Student: The target is a YetF domain-containing protein from Pseudomonadota.

Target sequence: MRSSQFAALVKANPTLLLSNGEYCDSALKSQRVTKSEIRAAVRGAGIIAIEEVAAVVLETDGSFSVMPHSNSGSKTALSDVV

Starting binder: SSLAEDVLRELKELREQTGGNPEEFEARMLWITFQARKFLRERGREVSSRDLREFLDASVEWNRKGGKGGEREFLRTLRRIARRDPALRYFLEN

Predicted starting complex, target first:
């Protein structure tokens, strides 16, 4: 079986804290993360409105990855990186 | 090709992890595309945002069809994208 970065990312199974503008309350509780911390991370990513965030993921090093919706102009991860 | 079949096998694993939930699956795929661009840029490669979006959309559509429907359509799409985008192909291979 070939080892690839794609396969590694699938296996990583990061903890999803916010999905499609909706908080994952059970994950927030179990990880002891507040909605205030999520909002701060979203602001740090340059995003004002929480509903414009497609996902926030808790990384294994304790940091947050904030991903805007892919179909929003400068606010999508794919649009922003091109 | 064996690359496209390998990718589909990993998507089946992702679908299993998310229980097929469309929102969870899409969020996980979006995270993967974000990491793909980072991985490639660290190695001096640039991937087309259109091609990453097509890969994401094809994966999400495959999952929405119950995971078993549309496998041939997904494989055809992935082979086409990987043929035209060497950076995406590199990410999927490495």
């Amino acid at each position: 079986m070939r080892s690839s970065q794609f396969a590694a990312l699938v296996k990583a199974n990061p903890t999803l804290l916010l999905s499609n503008g909706e908080y994952c309350d059970s994950a927030l509780k179990s990880q002891r993360v507040t909605k205030s911390e999520i909002r701060a991370a979203v602001r740090g990513a340059g995003i004002i409105a929480i509903e414009e965030v497609a996902a926030v993921v808790l990384e294994t090093d304790g940091s947050f990855s904030v991903m805007p919706h892919s179909n929003s102009g400068s606010k999508t991860a794919l649009s922003d990186v091109v | 090709s064996s690359l496209a079949e390998d990718v589909l096998r990993e998507l089946k694993e992702l679908r299993e992890q998310t229980g097929g939930n469309p929102e969870e699956f899409e969020a996980r795929m979006l995270w993967i595309t974000f990491q793909a661009r980072k991985f490639l840029r660290e190695r001096g490669r640039e991937v087309s945002s259109r091609d990453l979006r097509e890969f994401l959309d094809a994966s999400v559509e495959w999952n929405r069809k119950g995971g078993k429907g549309g496998e041939r359509e997904f494989l055809r799409t992935l082979r086409r994208i990987a043929r035209r985008d060497p950076a995406l192909r590199y990410f999927l291979e490495n």

Tutor: Every structure and outcome here is computed, with a prediction model's interface score deciding each verdict in place of an assay.

Student: What does W31H+F39W+L56Y do to the binder?

Tutor: Trp31 lies against target Leu9, Ala12, Pro14, Val57 and Met67 and hydrogen-bonds to Glu59. Phe39 touches target Gln5, and Leu56 grazes Leu78. The mutant ranks better and becomes the parent sequence. His31 keeps the Glu59 bond with a smaller ring, Trp39 stays on Gln5, and Tyr56 reaches target Val82. Binder Gln35 also bonds to Glu59, so polar pairing may help, though no mutation is isolated.

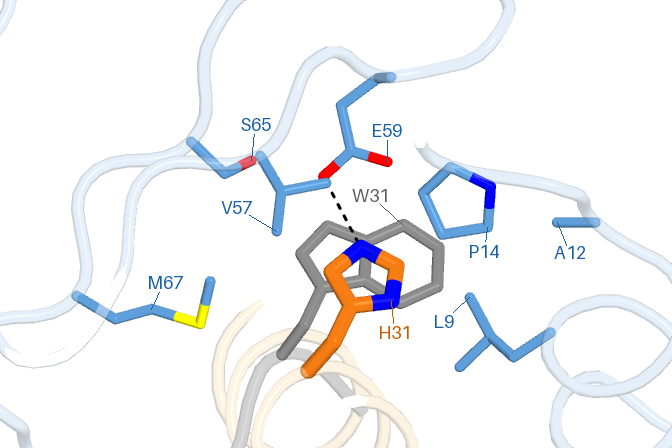
W31H near target Pro14, Val57, Glu59 and Met67, with the old side chain gray, the new one orange and target residues blue. Each close-up shows one of several predicted models, with close polar atoms joined by dashes; the description keeps to bonds found in a majority of the models.

Student: And H31L+R37L+F91I+L92F?

Tutor: His31 bonds to target Glu59, Arg37 has no steady partner, Phe91 covers target Gln5, Phe6 and Leu9, and Leu92 meets Ser4 and Phe6. This scores far below the parent sequence. Leu31 cannot hydrogen-bond to Glu59, and Ile91 loses its packing on Phe6 and Leu9. Either loss could matter.

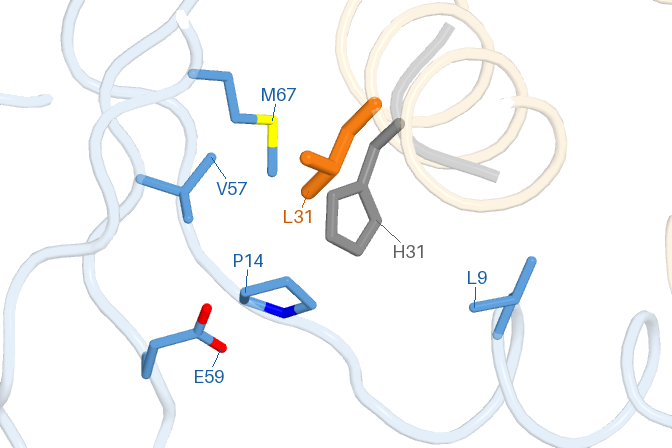
H31L beside target Pro14, Val57, Glu59 and Met67.

Student: What about L52I+R53Y+F55Y+L92V?

Tutor: Leu52 makes no lasting contact, Arg53 brushes the target's C-terminal end, and Phe55 and Leu92 rest on target Phe6. The predicted effect is negative. Tyr53 bonds to target Ser70, but Tyr55 and Val92 both leave Phe6, probably costing hydrophobic packing.

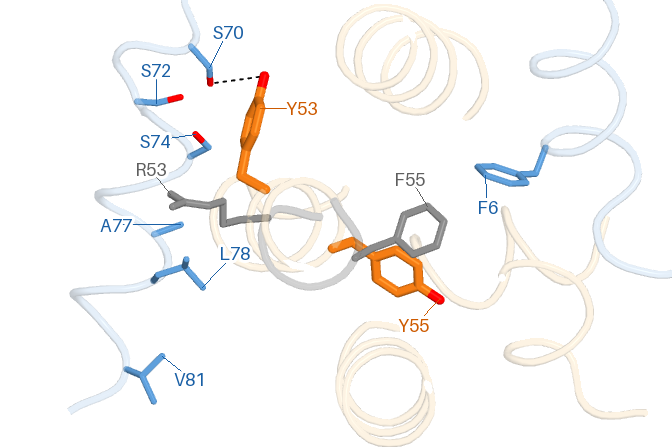
R53Y and F55Y with target Phe6, Ser70 and Leu78.

Student: How does E10L+Q17K+F34R+G70A fare?

Tutor: In the first helix, Glu10 lies on target Phe6 and Ala7, and Gln17 bonds to the Val10 backbone. Phe34 touches target Met67, while Gly70 has no partner. By the model, this mutant is far more likely to bind, and it becomes the parent sequence.

Leu10 covers target Met1 as well as Phe6 and Ala7, a greasy patch that plausibly suits leucine better than a charge. Lys17 makes only glancing contact, and Arg34 and Ala70 make nothing steady. The pose shifts: binder Glu13 forms a salt bridge with target Lys11, Arg28 meets target Thr60, and His31 moves to target Asp61 and Gly62. The credit belongs to the whole set.

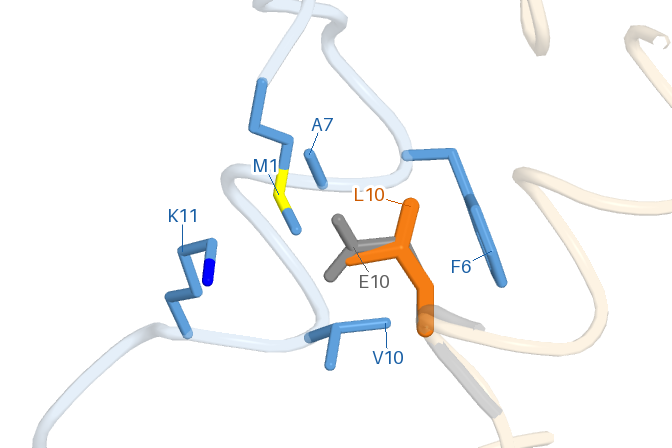
E10L near target Met1, Phe6 and Ala7, with the old binder laid onto the new pose.

Student: What happens with H31R+Q35W+K38Y+W39N?

Tutor: All sit on the second helix. His31 touches target Asp61 and Gly62, while Gln35 bonds to target Arg32 and the Gln31 backbone. Lys38 and Trp39 lean on Arg32, and Trp39 bonds to target Gln5. The mutant ranks far worse. Arg31 only skims the target, Trp35 loses the glutamine's bonds, and Asn39 bonds to Arg32 but leaves Gln5. Disrupting this polar network is a likely cause.

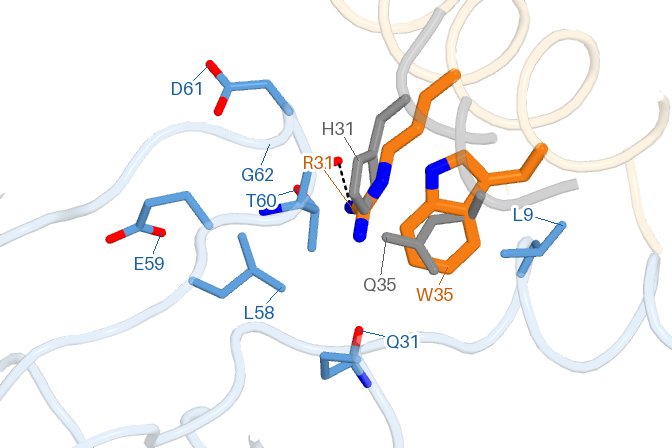
Q35W and H31R near target Leu9, Gln31, Asp61 and Gly62.

Student: And K17Y+P22G+K38E+N94Q?

Tutor: Lys17 grazes target Val10 and Lys11, Pro22 has no partner, Lys38 touches target Arg32, and Asn94 pairs backbones with target Gln5. It scores far below the parent sequence. Tyr17 settles on Val10 and Lys11 while binder Glu13 loses its packing there, suggesting competition. Glu38 hardly reaches Arg32 despite the opposite charge, and Gln94 pairs with target Ser4 instead.

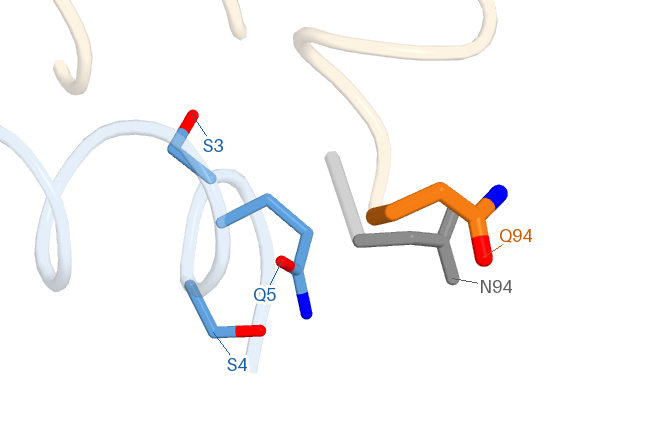
N94Q beside target Ser3, Ser4 and Gln5.

Student: What does L10F+A27L+R43A give?

Tutor: Leu10 covers target Met1, Phe6 and Ala7, Ala27 brushes target Asp61, and Arg43 sits near the like-charged target Arg32. The predicted effect is strongly negative. Ala43 removes that repulsion, but the pose shifts, Phe10 trades Met1 for Val10, and binder Arg28 and His31 lose Thr60 and Asp61. The bulk at 10 or 27 may displace the binder.

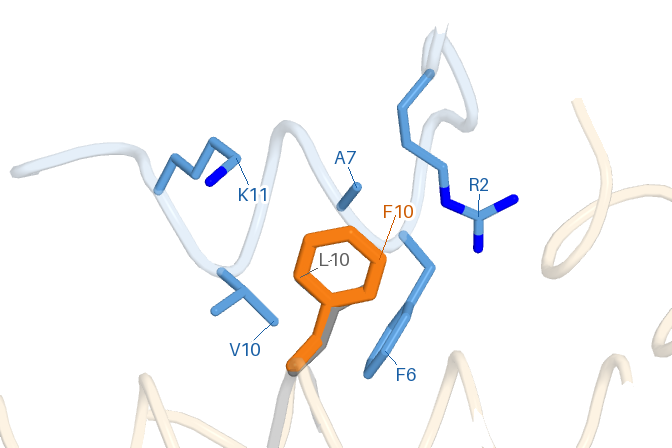
L10F near target Phe6, Ala7 and Val10, with the old binder laid onto the new pose.

Student: How about R9A+H31Y+Y56K+N63L?

Tutor: Arg9 grazes target Met1, His31 touches target Asp61 and Gly62, and the other two have no steady partners. The model makes this mutant far less likely to bind. Tyr31 keeps the same neighbours, but binder Gln35 loses its bonds and Lys38 leaves target Arg32. The larger ring may disturb them.

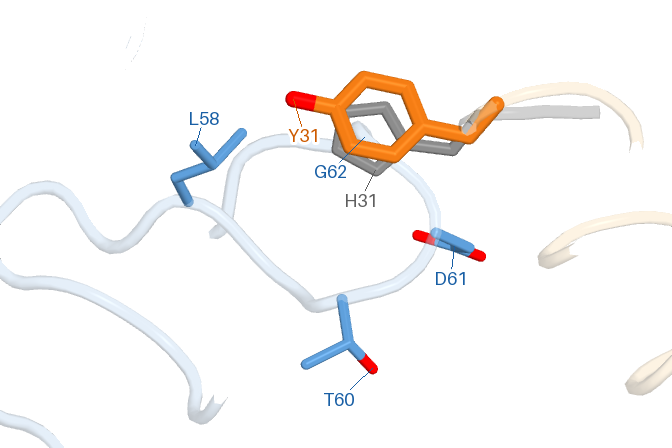
H31Y beside target Thr60, Asp61 and Gly62.

Student: And R28G+H31N+F91V?

Tutor: Arg28 bonds to the backbone of target Leu9 and Val10 and touches Thr60. His31 meets target Asp61 and Gly62, and Phe91 covers target Gln5, Phe6 and Leu9. This ranks far worse, and the model cannot place the binder reliably. New contacts are therefore unknown, but shrinking these side chains together plausibly removes too much support.

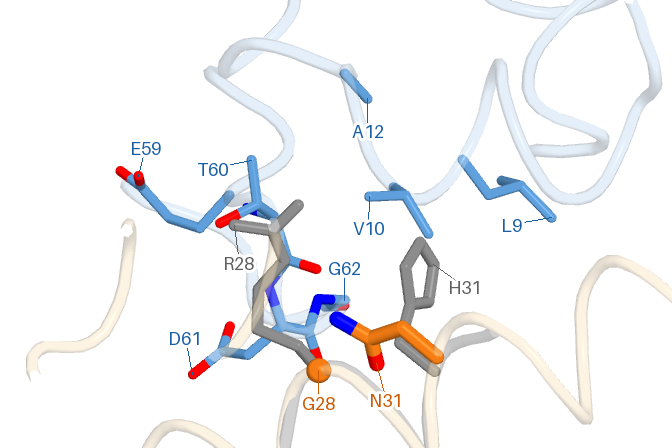
H31N and R28G near target Leu9, Val10 and Asp61, with the mutant laid onto the earlier pose.

Student: What comes of Q35V+K38R+R89A?

Tutor: Gln35 touches target Leu9 and bonds to Gln31 and Arg32, Lys38 leans on Arg32, and Arg89 has no partner. The mutant scores below the parent sequence. Val35 retains Leu9 but has no polar group, Arg38 loses contact, and binder Trp39 loses Arg32 and its bond to Gln5. Hydrophobic contact alone seems insufficient at 35.

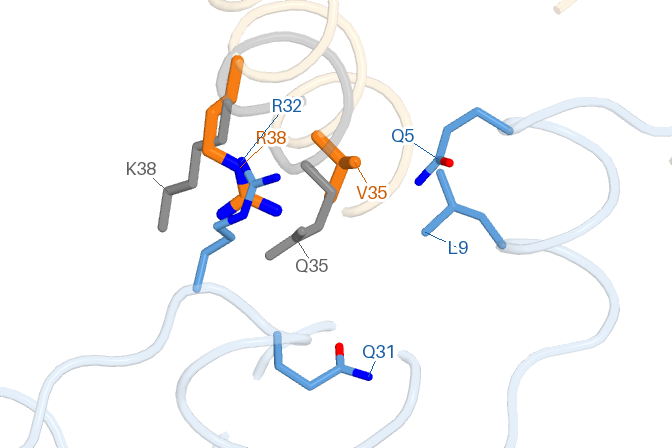
Q35V and K38R near target Leu9, Gln31 and Arg32.

Student: What about L10W+R28L+F55Y+L92Y?

Tutor: Leu10, Phe55 and Leu92 surround target Phe6, and Arg28 holds the target's backbone at Leu9 and Val10. Binding is far less likely, by the model, and no dependable pose emerges. Larger rings may crowd Phe6, and leucine cannot make arginine's side-chain hydrogen bonds.

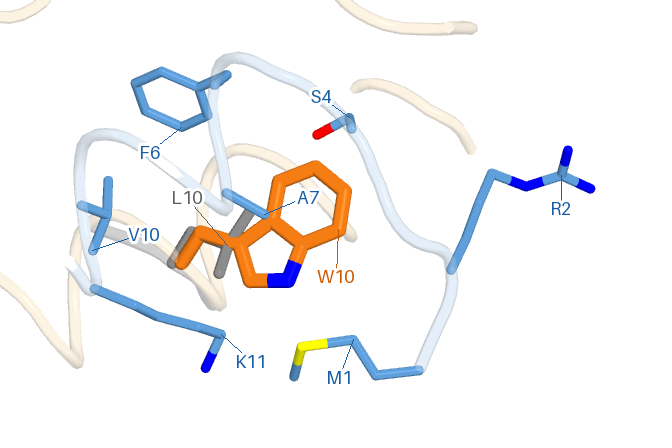
L10W near target Met1, Phe6 and Ala7, with the mutant laid onto the earlier pose.

Student: And L10K+E13L+K17R+F91Y?

Tutor: Leu10 and Phe91 flank target Phe6, Glu13 pairs with target Lys11, and Lys17 brushes Val10 and Lys11. It ranks worse. Arg17 bonds to the target backbone from Val10 to Ala12, and Tyr91 bonds to Gln5 and Phe6. However, Lys10 loses Met1, Tyr91 loses Leu9, and Leu13 cannot form the salt bridge. The new bonds apparently fail to compensate.

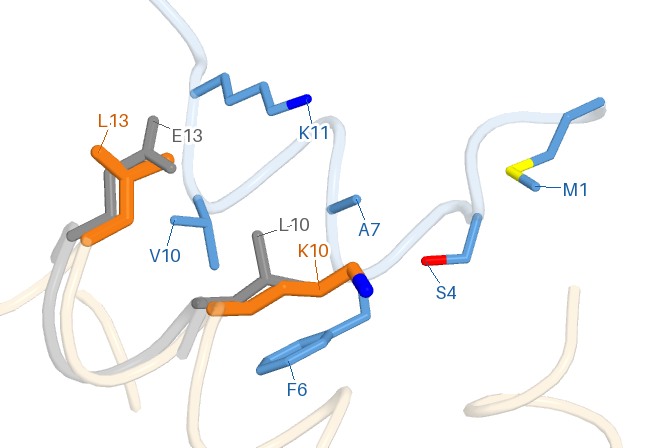
L10K and E13L beside target Met1, Phe6, Ala7 and Lys11.

Student: How does H31W+N63F+K68P do?

Tutor: Only His31 has steady contacts, with target Asp61 and Gly62. The predicted effect is strongly negative. The pose shifts as Trp31 returns to its starting patch around target Pro14, Val57 and Met67, while binder Glu13 and Arg28 lose packing on Lys11 and Thr60. Tryptophan may favor a competing arrangement, though Pro68 could also strain its helix.

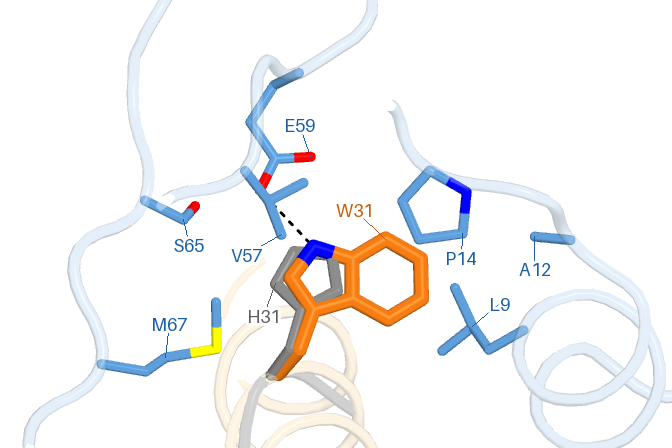
H31W near target Pro14, Val57, Glu59 and Met67, with the old binder laid onto the new pose.

Student: And R9K+R28I+H31R+K38F?

Tutor: Arg9 grazes target Met1, Arg28 bonds to the target backbone, His31 meets target Asp61 and Gly62, and Lys38 touches target Arg32. This scores far below the parent sequence. Phe38 keeps Arg32, and Arg31 bonds to target Gln31. Ile28 touches Thr60 and Asp61 without the backbone bonds, which may be the costly loss.

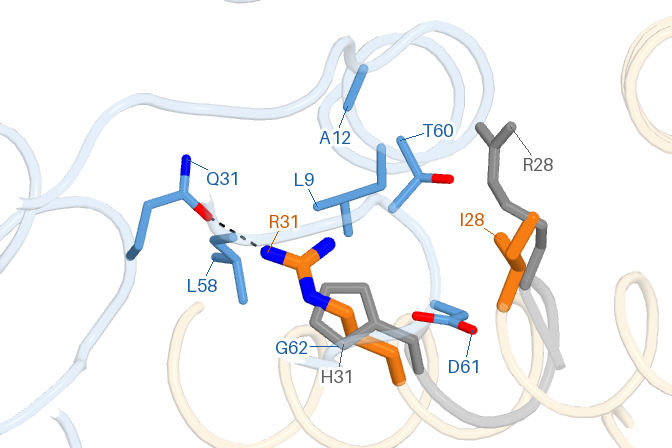
R28I and H31R near target Leu9, Gln31, Thr60 and Asp61.

Student: What does Q35V+F55Y+F91I+L92F do?

Tutor: Gln35 bonds to target Gln31 and Arg32, and the other three touch target Phe6. The mutant ranks far worse. Tyr55 and Phe92 stay on Phe6, but Ile91 keeps only Gln5, and Val35 makes no hydrogen bonds. Both hydrophobic cover and polar pairing probably suffer.

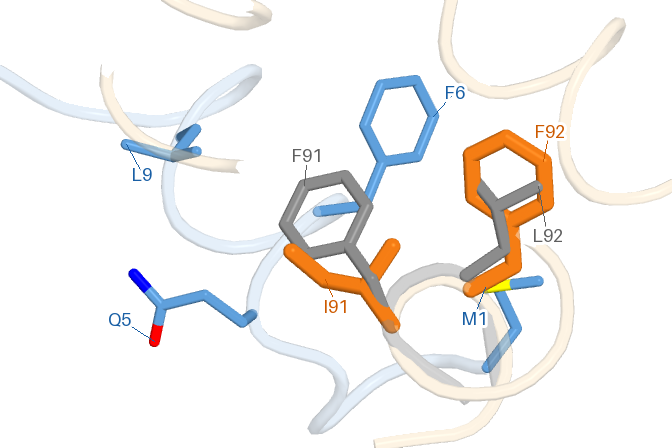
F91I and L92F beside target Gln5, Phe6 and Leu9.

Student: What about L10V+E13I+H31W?

Tutor: Leu10 covers target Met1, Phe6 and Ala7, Glu13 pairs with target Lys11, and His31 meets target Asp61 and Gly62. The model finds binding far less likely. Val10 on the binder keeps the leucine's partners, but Ile13 gives up the salt bridge. Trp31 lies on target Leu9 and Gly62, and binder Gln35 loses its bonds. The polar losses seem the likelier explanation.

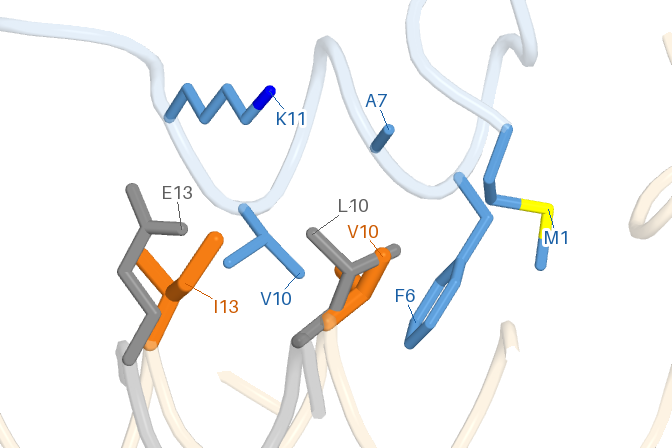
L10V and E13I near target Phe6, Ala7, Val10 and Lys11.

Student: And R9A+H31Y+E71D+R80E?

Tutor: Arg9 brushes target Met1, His31 touches target Asp61 and Gly62, and Glu71 and Arg80 have no partners. It scores far below the parent sequence. Tyr31 keeps its neighbours, yet binder Gln35 and Lys38 again lose contacts with target Arg32. That casts suspicion on the recurring R9A+H31Y pair without separating the two.

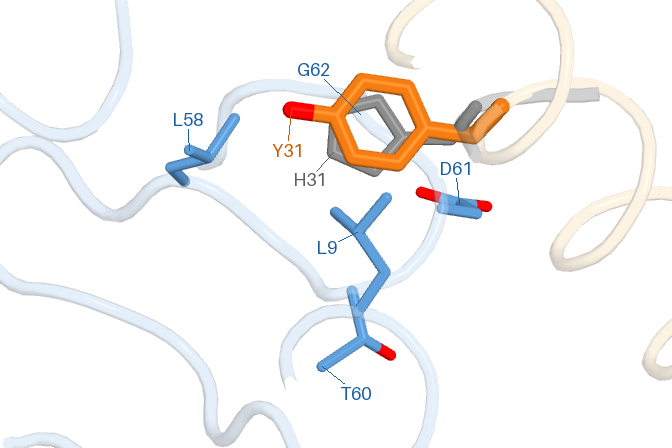
H31Y near target Leu9, Asp61 and Gly62.

Student: Which design is best overall?

Tutor: The one carrying W31H+F39W+L56Y and E10L+Q17K+F34R+G70A. It ranks far better than the start, and its predicted interface is confident.

Final binder: SSLAEDVLRLLKELREKTGGNPEEFEARMLHITRQARKWLRERGREVSSRDLREFYDASVEWNRKGGKGAEREFLRTLRRIARRDPALRYFLEN

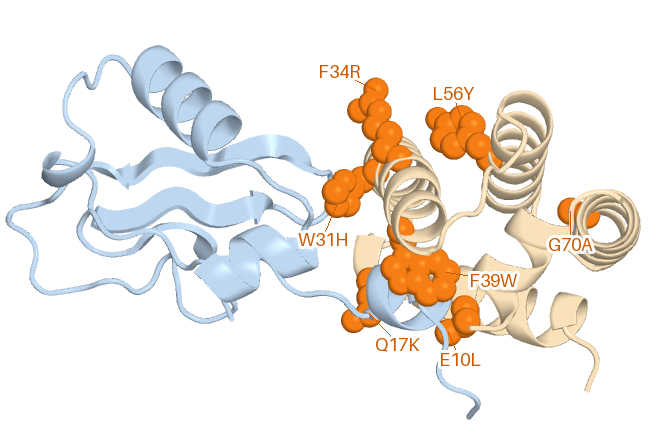
The whole final complex, with the target pale blue, the binder pale orange and side chains that differ from the start as orange spheres.

Student: So what does this target want from a binder?

Tutor: The predictions favor a hydrophobic cradle around target Phe6, built from binder Val7, Leu10, Leu11, Ile32, Phe55, Phe91 and Leu92, with Ile32 and Phe91 also covering target Leu9.

Around it they favor specific polar partners: Glu13 for target Lys11, Arg28 for the backbone of target Leu9 and Val10, and a compact His31 against target Asp61 and Gly62. Gln35, Lys38, Trp39 and Glu42 gather around target Arg32, with Gln35 hydrogen-bonding and Glu42 forming a salt bridge. Trp39 and the backbone of Asn94 hold target Gln5.

They argue against larger rings at 10 or 31, smaller side chains at 91, and nonpolar replacements at 13, 28 or 35. Since the mutations come in groups, each of these preferences is an inference.